Problem: How does a small protein hold a surface that is mostly polar and positively charged? The site joins one face of a helix to a neighboring strand and nearby loops. Arginines and lysines stand among asparagines, glutamines and threonines, with only a few greasy side chains between them. A binder has to answer the charges, satisfy the polar groups and still find something to pack against.

Solution: The target is the CRISPR-associated endonuclease Cas2 from Methanosphaera, a protein family that helps bacteria and archaea store fragments of invading DNA. The binder is an 87-residue minibinder that meets it with two helices. Every structure and every binding outcome here is computed, not measured, and any of them may be mistaken. Each mutant below is made from the best design so far and compared with it.

Target sequence: MLTIIIYDIKETNNRNKVIKKLQHYGLKRIQKSAFMGDIKLSYKKELTLALQENIQASKDSIIIIPVCNTCQEKIITHGTPLKYTEDEYVIE

Starting design: GSISMSIELSEEDGVLKAKVTLIVEGEVTDVDLVEAYINQLMDARADAEDYAKKNGLKLSKSFKKEFDDANETLEDALDDAFEAENQ

In silico complex, binder last:
Amino acid sequence: MLTIIIYDIKETNNRNKVIKKLQHYGLKRIQKSAFMGDIKLSYKKELTLALQENIQASKDSIIIIPVCNTCQEKIITHGTPLKYTEDEYVIE
Amino acid sequence: GSISMSIELSEEDGVLKAKVTLIVEGEVTDVDLVEAYINQLMDARADAEDYAKKNGLKLSKSFKKEFDDANETLEDALDDAFEAENQ
């Protein structure tokens, strides 16, 4: 399932560990602090736990947004096309 | 635009020191290039910390700051590269 991950992590080393995890799961950077890619639903719990190891709940946040197939078709992009798939673009 | 980065490690009296030199000239619009430098910086820091641990070295007081400052500069460049692509 297509998944968007947005984070706000204050300590640089912790942030970099999260980035390495997201890249390990094959997610692509779409903004400075946002990654996107296809993740099997069976890996969602594992990914969530791995990301939590590197955050402080009082200071940091991670948002994980699953995007269903119908919603994926309606994604609107301004500027550079998203590179998570090359089959579908919405450009204003 | 261009990016130049060098990372110099030195040992003295059981302490590992780092000097990170990062120069960003002009407008860098290539997101993949900036991200490659961020990944290189992250890997170099991890390798240096592992080396210090394996050899019983302490990290200098400035070690974290050298890597954090360079990382922030690259992240600012990354943000600018994304904004340039939206124009």

Problem: E35 on the binder's helix 1 packs on target R29 and forms a salt bridge with it. The change E35Q keeps the approximate size but removes the negative charge. How would you describe its impact on binding?

Solution: Negative, most likely, and by a large margin, so the starting design remains the best so far. The model gives no dependable placement for Q35, so its new contacts can't be read. A likely reason is the loss of a full charge opposite an arginine.

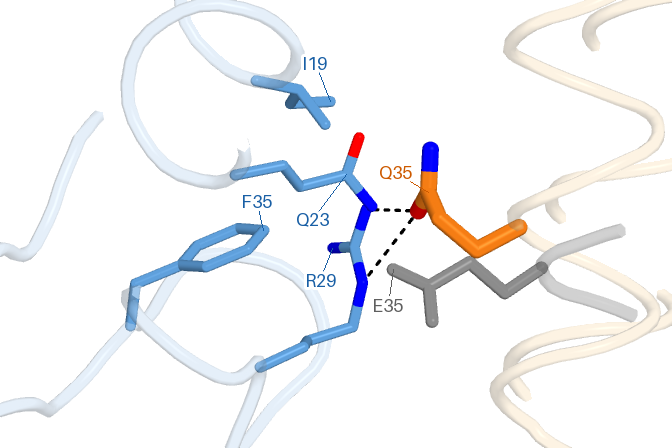
E35Q, with the old side chain in gray, the new one in orange and target residues I19, Q23, R29 and F35 in blue. The close-ups each come from a single predicted structure, whose polar contacts are dashed; the text counts only contacts that most of the models share.

Problem: D68 on helix 2 packs on target T12 but also sits near E11, a like charge. The change D68E keeps the charge and lengthens the side chain. If it were the only difference from the best design so far, would binding remain the same?

Solution: No, it would be expected to decrease. The starting design still stands. The position of E68 is too uncertain to interpret, but glutamate is as negative as aspartate, so the change offers no obvious relief from E11.

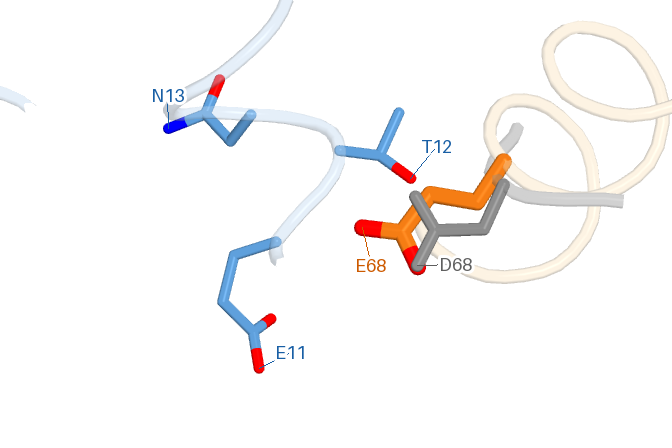
D68E beside target residues E11, T12 and N13.

Problem: N71 on helix 2 packs on target T12 and hydrogen-bonds to N16. The change N71Q keeps the amide and adds length. Does it leave binding unchanged?

Solution: No, binding is predicted to go up, and by a large margin. N71Q is carried forward. Q71 keeps both contacts; elsewhere, L78 now also packs on K32, while R45 no longer packs on N13. The longer amide may simply suit this spot better, though the contacts alone don't account for so large a gain.

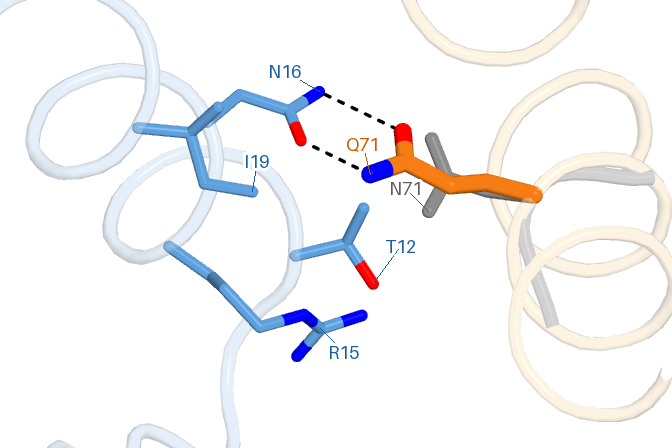
N71Q beside target residues T12, R15, N16 and I19.

Problem: With Q71 in place, E35 still packs on R29 and pairs with its charge. The change E35Q can now be tested in this new setting. Would you call the result a stronger or weaker binder?

Solution: Weaker, by prediction, so E35 stays. Q35 now has a readable contact, a hydrogen bond to R29, but the salt bridge is gone. Elsewhere D68 gains a hydrogen bond to T12, D76 gains a salt bridge with K32, and F82 stops packing on K32. A neutral partner probably answers arginine less well than a charged one.

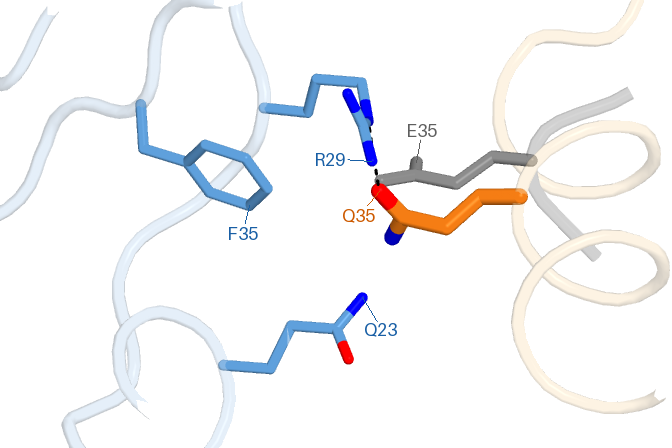
E35Q in the N71Q background, beside target residues Q23, R29 and F35.

Problem: Two changes on helix 2 come together, D68E+E85N. D68 lies near the like charge of E11. E85 packs on target T80 and hydrogen-bonds to it through both backbone and side chain. True or false: this mutant is expected to bind less tightly than the best design so far.

Solution: True, it is expected to bind less tightly, and neither change is kept. E68 packs on T12, while N85 keeps its packing and a backbone-to-backbone hydrogen bond with T80. Q71 loses its packing on T12. The shorter N85 may give up its side chain's hydrogen bond, but the pair can't be separated here.

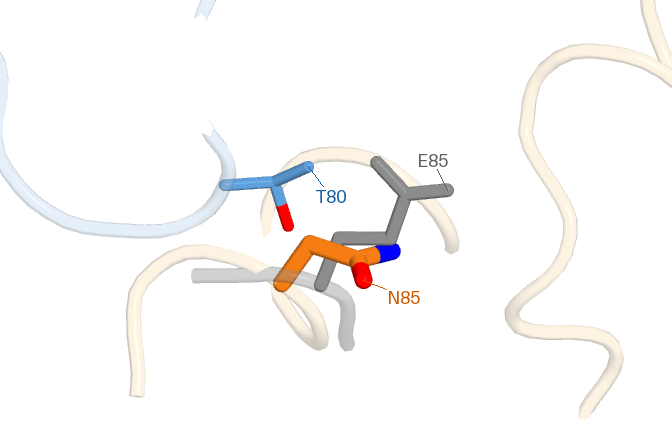
E85N beside target residue T80.

Problem: M42 on helix 1 packs on target N16, I19 and K20. The change M42I swaps a long, flexible greasy side chain for a more compact one. How would you describe its impact on binding?

Solution: Positive, most likely. M42I joins N71Q in the best design so far. I42 packs on the same three residues, so the contact list doesn't explain the gain; a better fit of shape is possible.

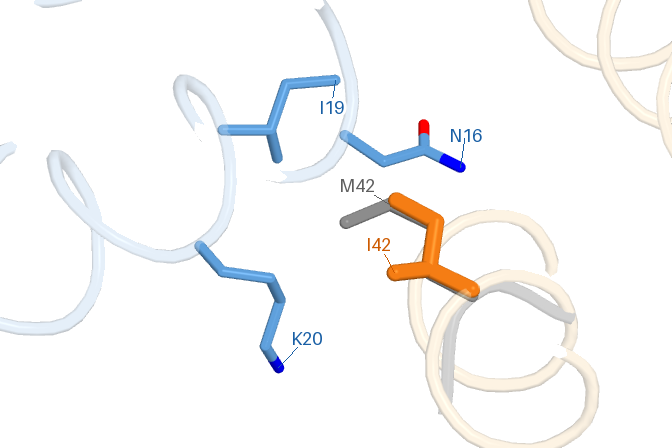
M42I beside target residues N16, I19 and K20.

Problem: E75 on helix 2 makes a salt bridge with target R15. The change E75Y replaces the acid with a large aromatic ring. If it were the only difference from the best design so far, would binding remain the same?

Solution: No, it would be predicted to decrease sharply. E75 is retained. Y75 has no placement firm enough to describe, but the change removes the negative charge that answered R15, and that is the likeliest cost.

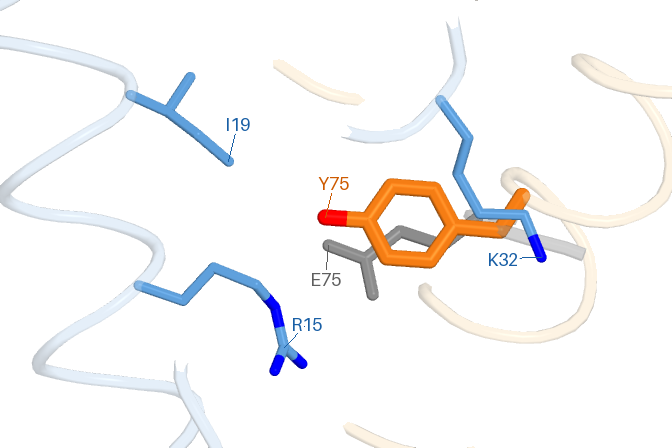
E75Y beside target residues R15, I19 and K32.

Problem: Near the end of helix 2, E85 hydrogen-bonds to target T80 through its backbone, and N86 makes only marginal contact with Q31, H78, G79 and T80. The joint change E85L+N86Y makes both positions greasier. Does it leave binding unchanged?

Solution: No, binding is predicted to go up, and both changes are carried forward. L85 packs on T80 and L82 and has a backbone-to-backbone hydrogen bond with T80. Y86 packs on Q31 and L82, and its side chain hydrogen-bonds to the backbone of I30. More nonpolar surface near L82 probably helps, but the gain belongs to the pair.

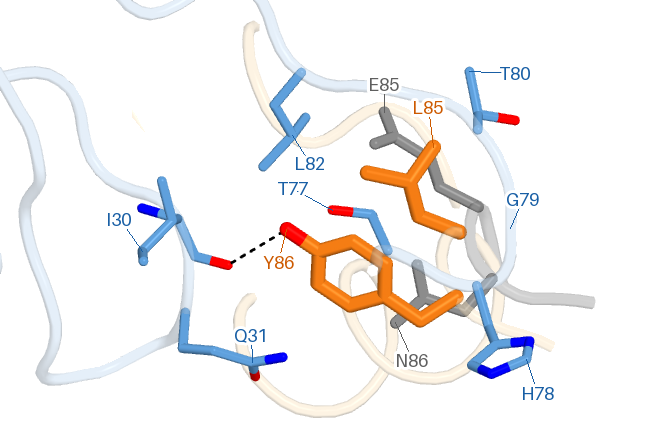
E85L+N86Y beside target residues I30, Q31, T77, H78, G79, T80 and L82.

Problem: F82 on helix 2 packs on four target residues in a row, R29, I30, Q31 and K32. The change F82K puts a long, positively charged chain there. Would you call the result a stronger or weaker binder?

Solution: Weaker, by prediction, and by a large margin. F82 stays. The model doesn't place K82 reliably. The likely trouble is twofold: the aromatic ring is gone, and a new positive charge arrives beside R29 and K32.

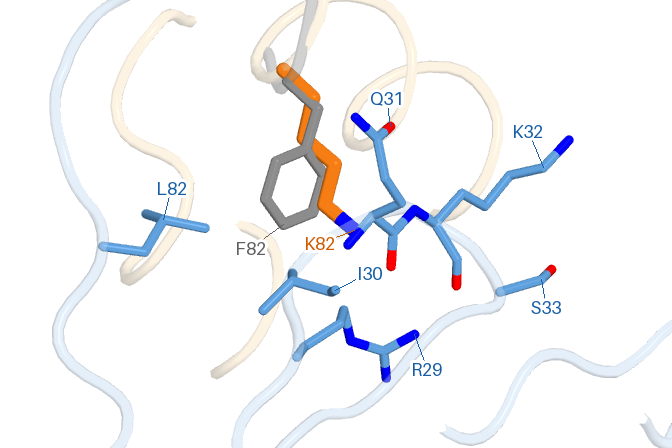
F82K laid onto the earlier design's pose, with target residues R29, I30, Q31, K32, S33 and L82.

Problem: The joint change N39L+D68T acts on both helices. N39 on helix 1 hydrogen-bonds to target Q23; D68 on helix 2 packs on T12 near the like charge of E11. True or false: this mutant is expected to bind less tightly than the best design so far.

Solution: True, it is expected to bind much less tightly, so both original residues remain. L39 packs on Q23 without the hydrogen bond, and T68 has only faint contact with T12. D76 gains a salt bridge with K32, while Q71 stops packing on T12. A greasy side chain leaves Q23's polar group unanswered, a plausible part of the loss, though the two changes can't be told apart.

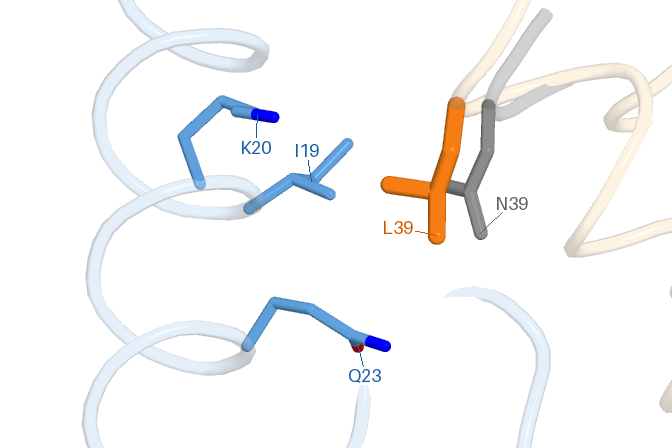
N39L beside target residues I19, K20 and Q23.

Problem: On helix 1, I42 packs on target N16, I19 and K20, and R45 hydrogen-bonds to N13. The joint change I42L+R45T reshapes one greasy residue and shortens the arginine. How would you describe its impact on binding?

Solution: Negative, most likely, and strongly so. I42 and R45 are kept. L42 still packs on N16 and K20 but not I19, and T45 has no lasting contact with the target. Threonine is probably too short to replace arginine's reach, but the share of each change is unknown.

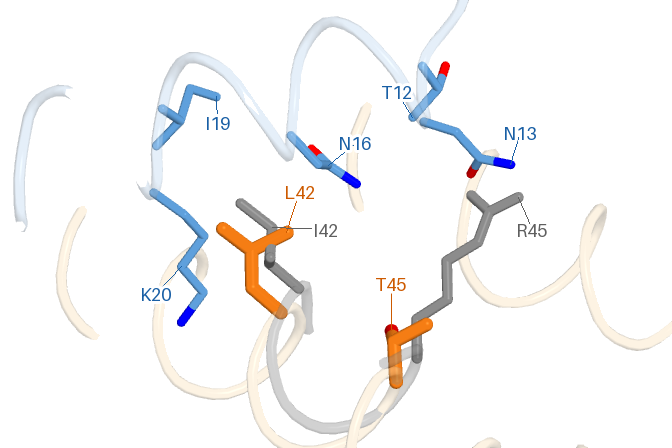
I42L+R45T beside target residues T12, N13, N16, I19 and K20.

Problem: F82 still packs across R29, I30, Q31 and K32. The change F82V keeps the position greasy but makes it much smaller. If it were the only difference from the best design so far, would binding remain the same?

Solution: No, a large decrease is predicted, and F82 stays. V82's contacts can't be read with confidence. Since valine is also nonpolar, the loss points to the size or aromatic character of phenylalanine.

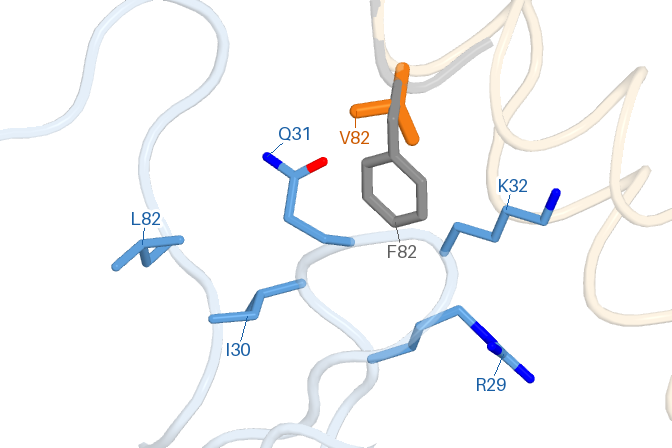
F82V beside target residues R29, I30, Q31, K32 and L82.

Problem: The joint change F82T+Y86H alters two aromatic residues on helix 2. F82 spans R29 to K32; Y86 packs on Q31 and L82 and hydrogen-bonds to the backbone of I30. Does it leave binding unchanged?

Solution: No, binding is predicted to go down by a large margin, and both aromatics are kept. Neither new side chain is placed with confidence. Small, polar T82 can't replace the bulk of phenylalanine, which may be much of the problem; the effect of Y86H alone remains unknown.

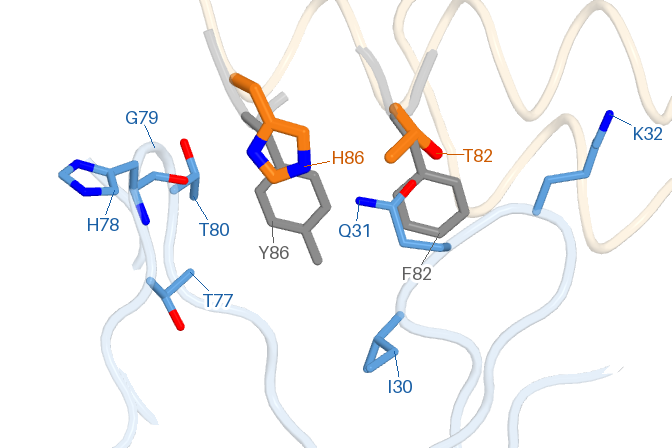
F82T+Y86H laid onto the earlier design's pose, with target residues I30, Q31, K32, T77, H78, G79 and T80.

Problem: The joint change D68Q+F82A removes a charge near target E11, where D68 also packs on T12, and trims F82, which packs on R29, I30, Q31 and K32, to a methyl group. Would you call the result a stronger or weaker binder?

Solution: Weaker, by prediction, and by a large margin, so neither change is adopted. No trustworthy contacts emerge for Q68 or A82. Losing the bulk at 82 is a likely contributor, and it hides whatever D68Q does.

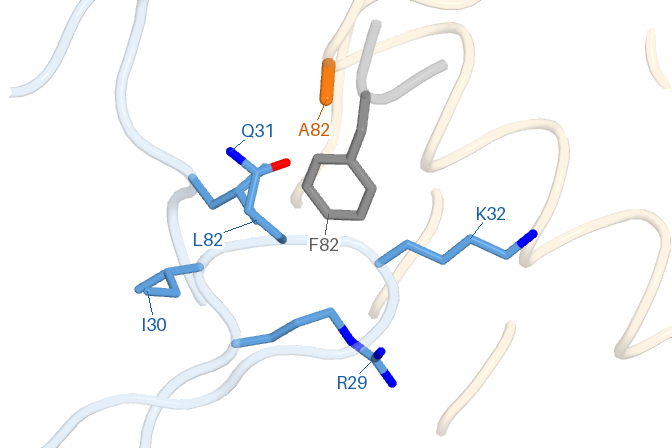
F82A beside target residues R29, I30, Q31, K32 and L82.

Problem: The joint change E35R+E49Y falls on helix 1. E35 packs on target R29 and forms a salt bridge with it; E49 makes only slight contact with N13. True or false: this mutant is expected to bind less tightly than the best design so far.

Solution: True, it is expected to bind much less tightly, and both glutamates stay. The model is unsure where R35 and Y49 settle. Arginine facing arginine sets like charges together, a probable cause, although E49Y may also contribute.

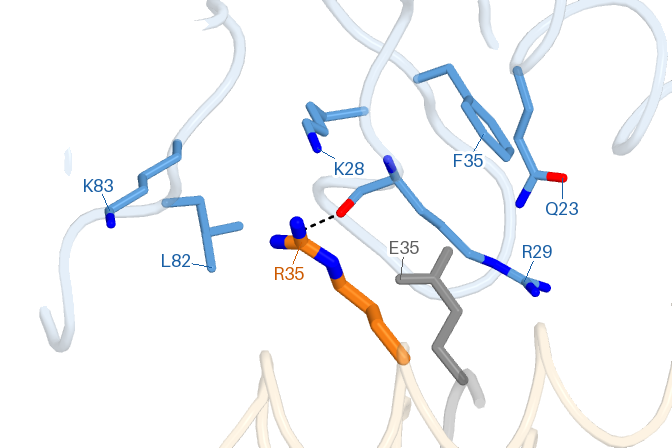
E35R beside target residues Q23, K28, R29, F35, L82 and K83.

Problem: N39 hydrogen-bonds to target Q23. The change N39H offers a larger side chain that is still polar. How would you describe its impact on binding?

Solution: Negative, most likely, so N39 stays. H39 keeps the hydrogen bond to Q23 and adds packing on it, so the contacts don't explain the loss. The bulkier ring may fit less comfortably.

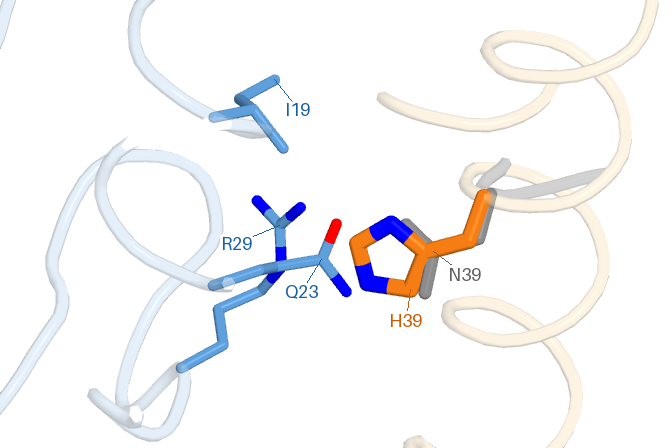
N39H beside target residues I19, Q23 and R29.

Problem: D79 on helix 2 packs on target K32. The change D79Q gives up a negative charge for a longer, neutral amide. If it were the only difference from the best design so far, would binding remain the same?

Solution: Yes, it would be expected to remain about the same, and D79 is kept. Q79 still packs on K32 and adds a hydrogen bond to it. That new contact may offset the lost charge.

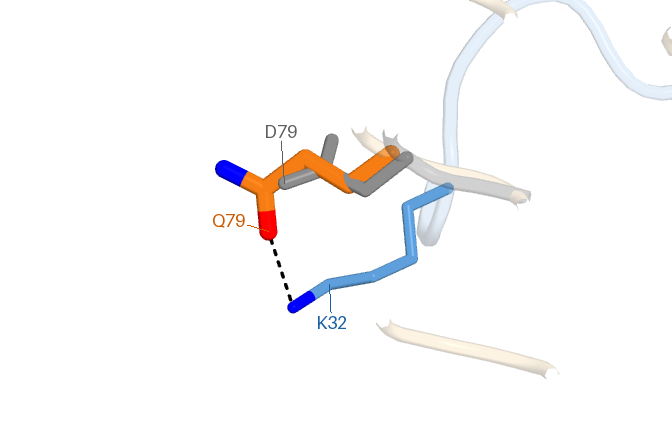
D79Q beside target residue K32.

Problem: Which design is the overall best?

Solution: The one carrying N71Q, M42I, E85L and N86Y, predicted to bind far better than the starting design.

Final design: GSISMSIELSEEDGVLKAKVTLIVEGEVTDVDLVEAYINQLIDARADAEDYAKKNGLKLSKSFKKEFDDAQETLEDALDDAFEALYQ

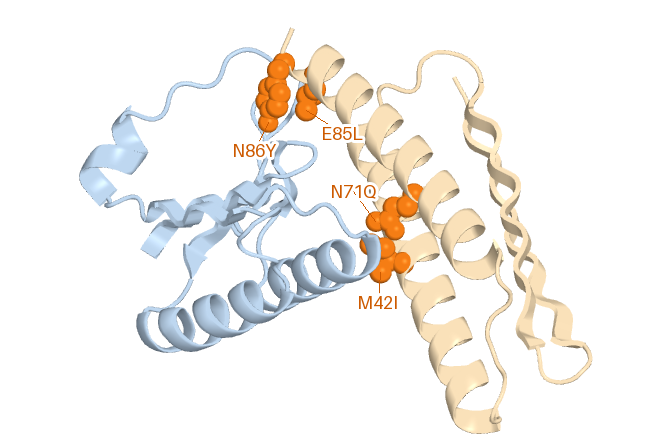
The whole final complex, with the target in pale blue, the binder in pale orange and the side chains that differ from the start as orange spheres.

Problem: What does this target want from a binder?

Solution: The predictions favor acids opposite its arginines: glutamate at 35 for R29 and at 75 for R15. Neutral glutamine at 35 loses ground twice. They favor phenylalanine at 82, where lysine and valine each fail alone, and threonine and alanine fail in company. At 42 a compact greasy residue suits N16, I19 and K20, with isoleucine ahead of methionine; leucine fares badly only alongside R45T. Glutamine is favored at 71, near T12 and N16, and asparagine at 39, facing Q23. Leucine at 85 and tyrosine at 86 help as a pair around T80, L82 and the I30 backbone. Position 79 tolerates aspartate or glutamine beside K32. Aspartate at 68 is best left alone: glutamate does worse, and the neutral replacements were only seen with other changes. Above all, avoid placing positive charge near R29 and K32, or shrinking the aromatic residue at 82.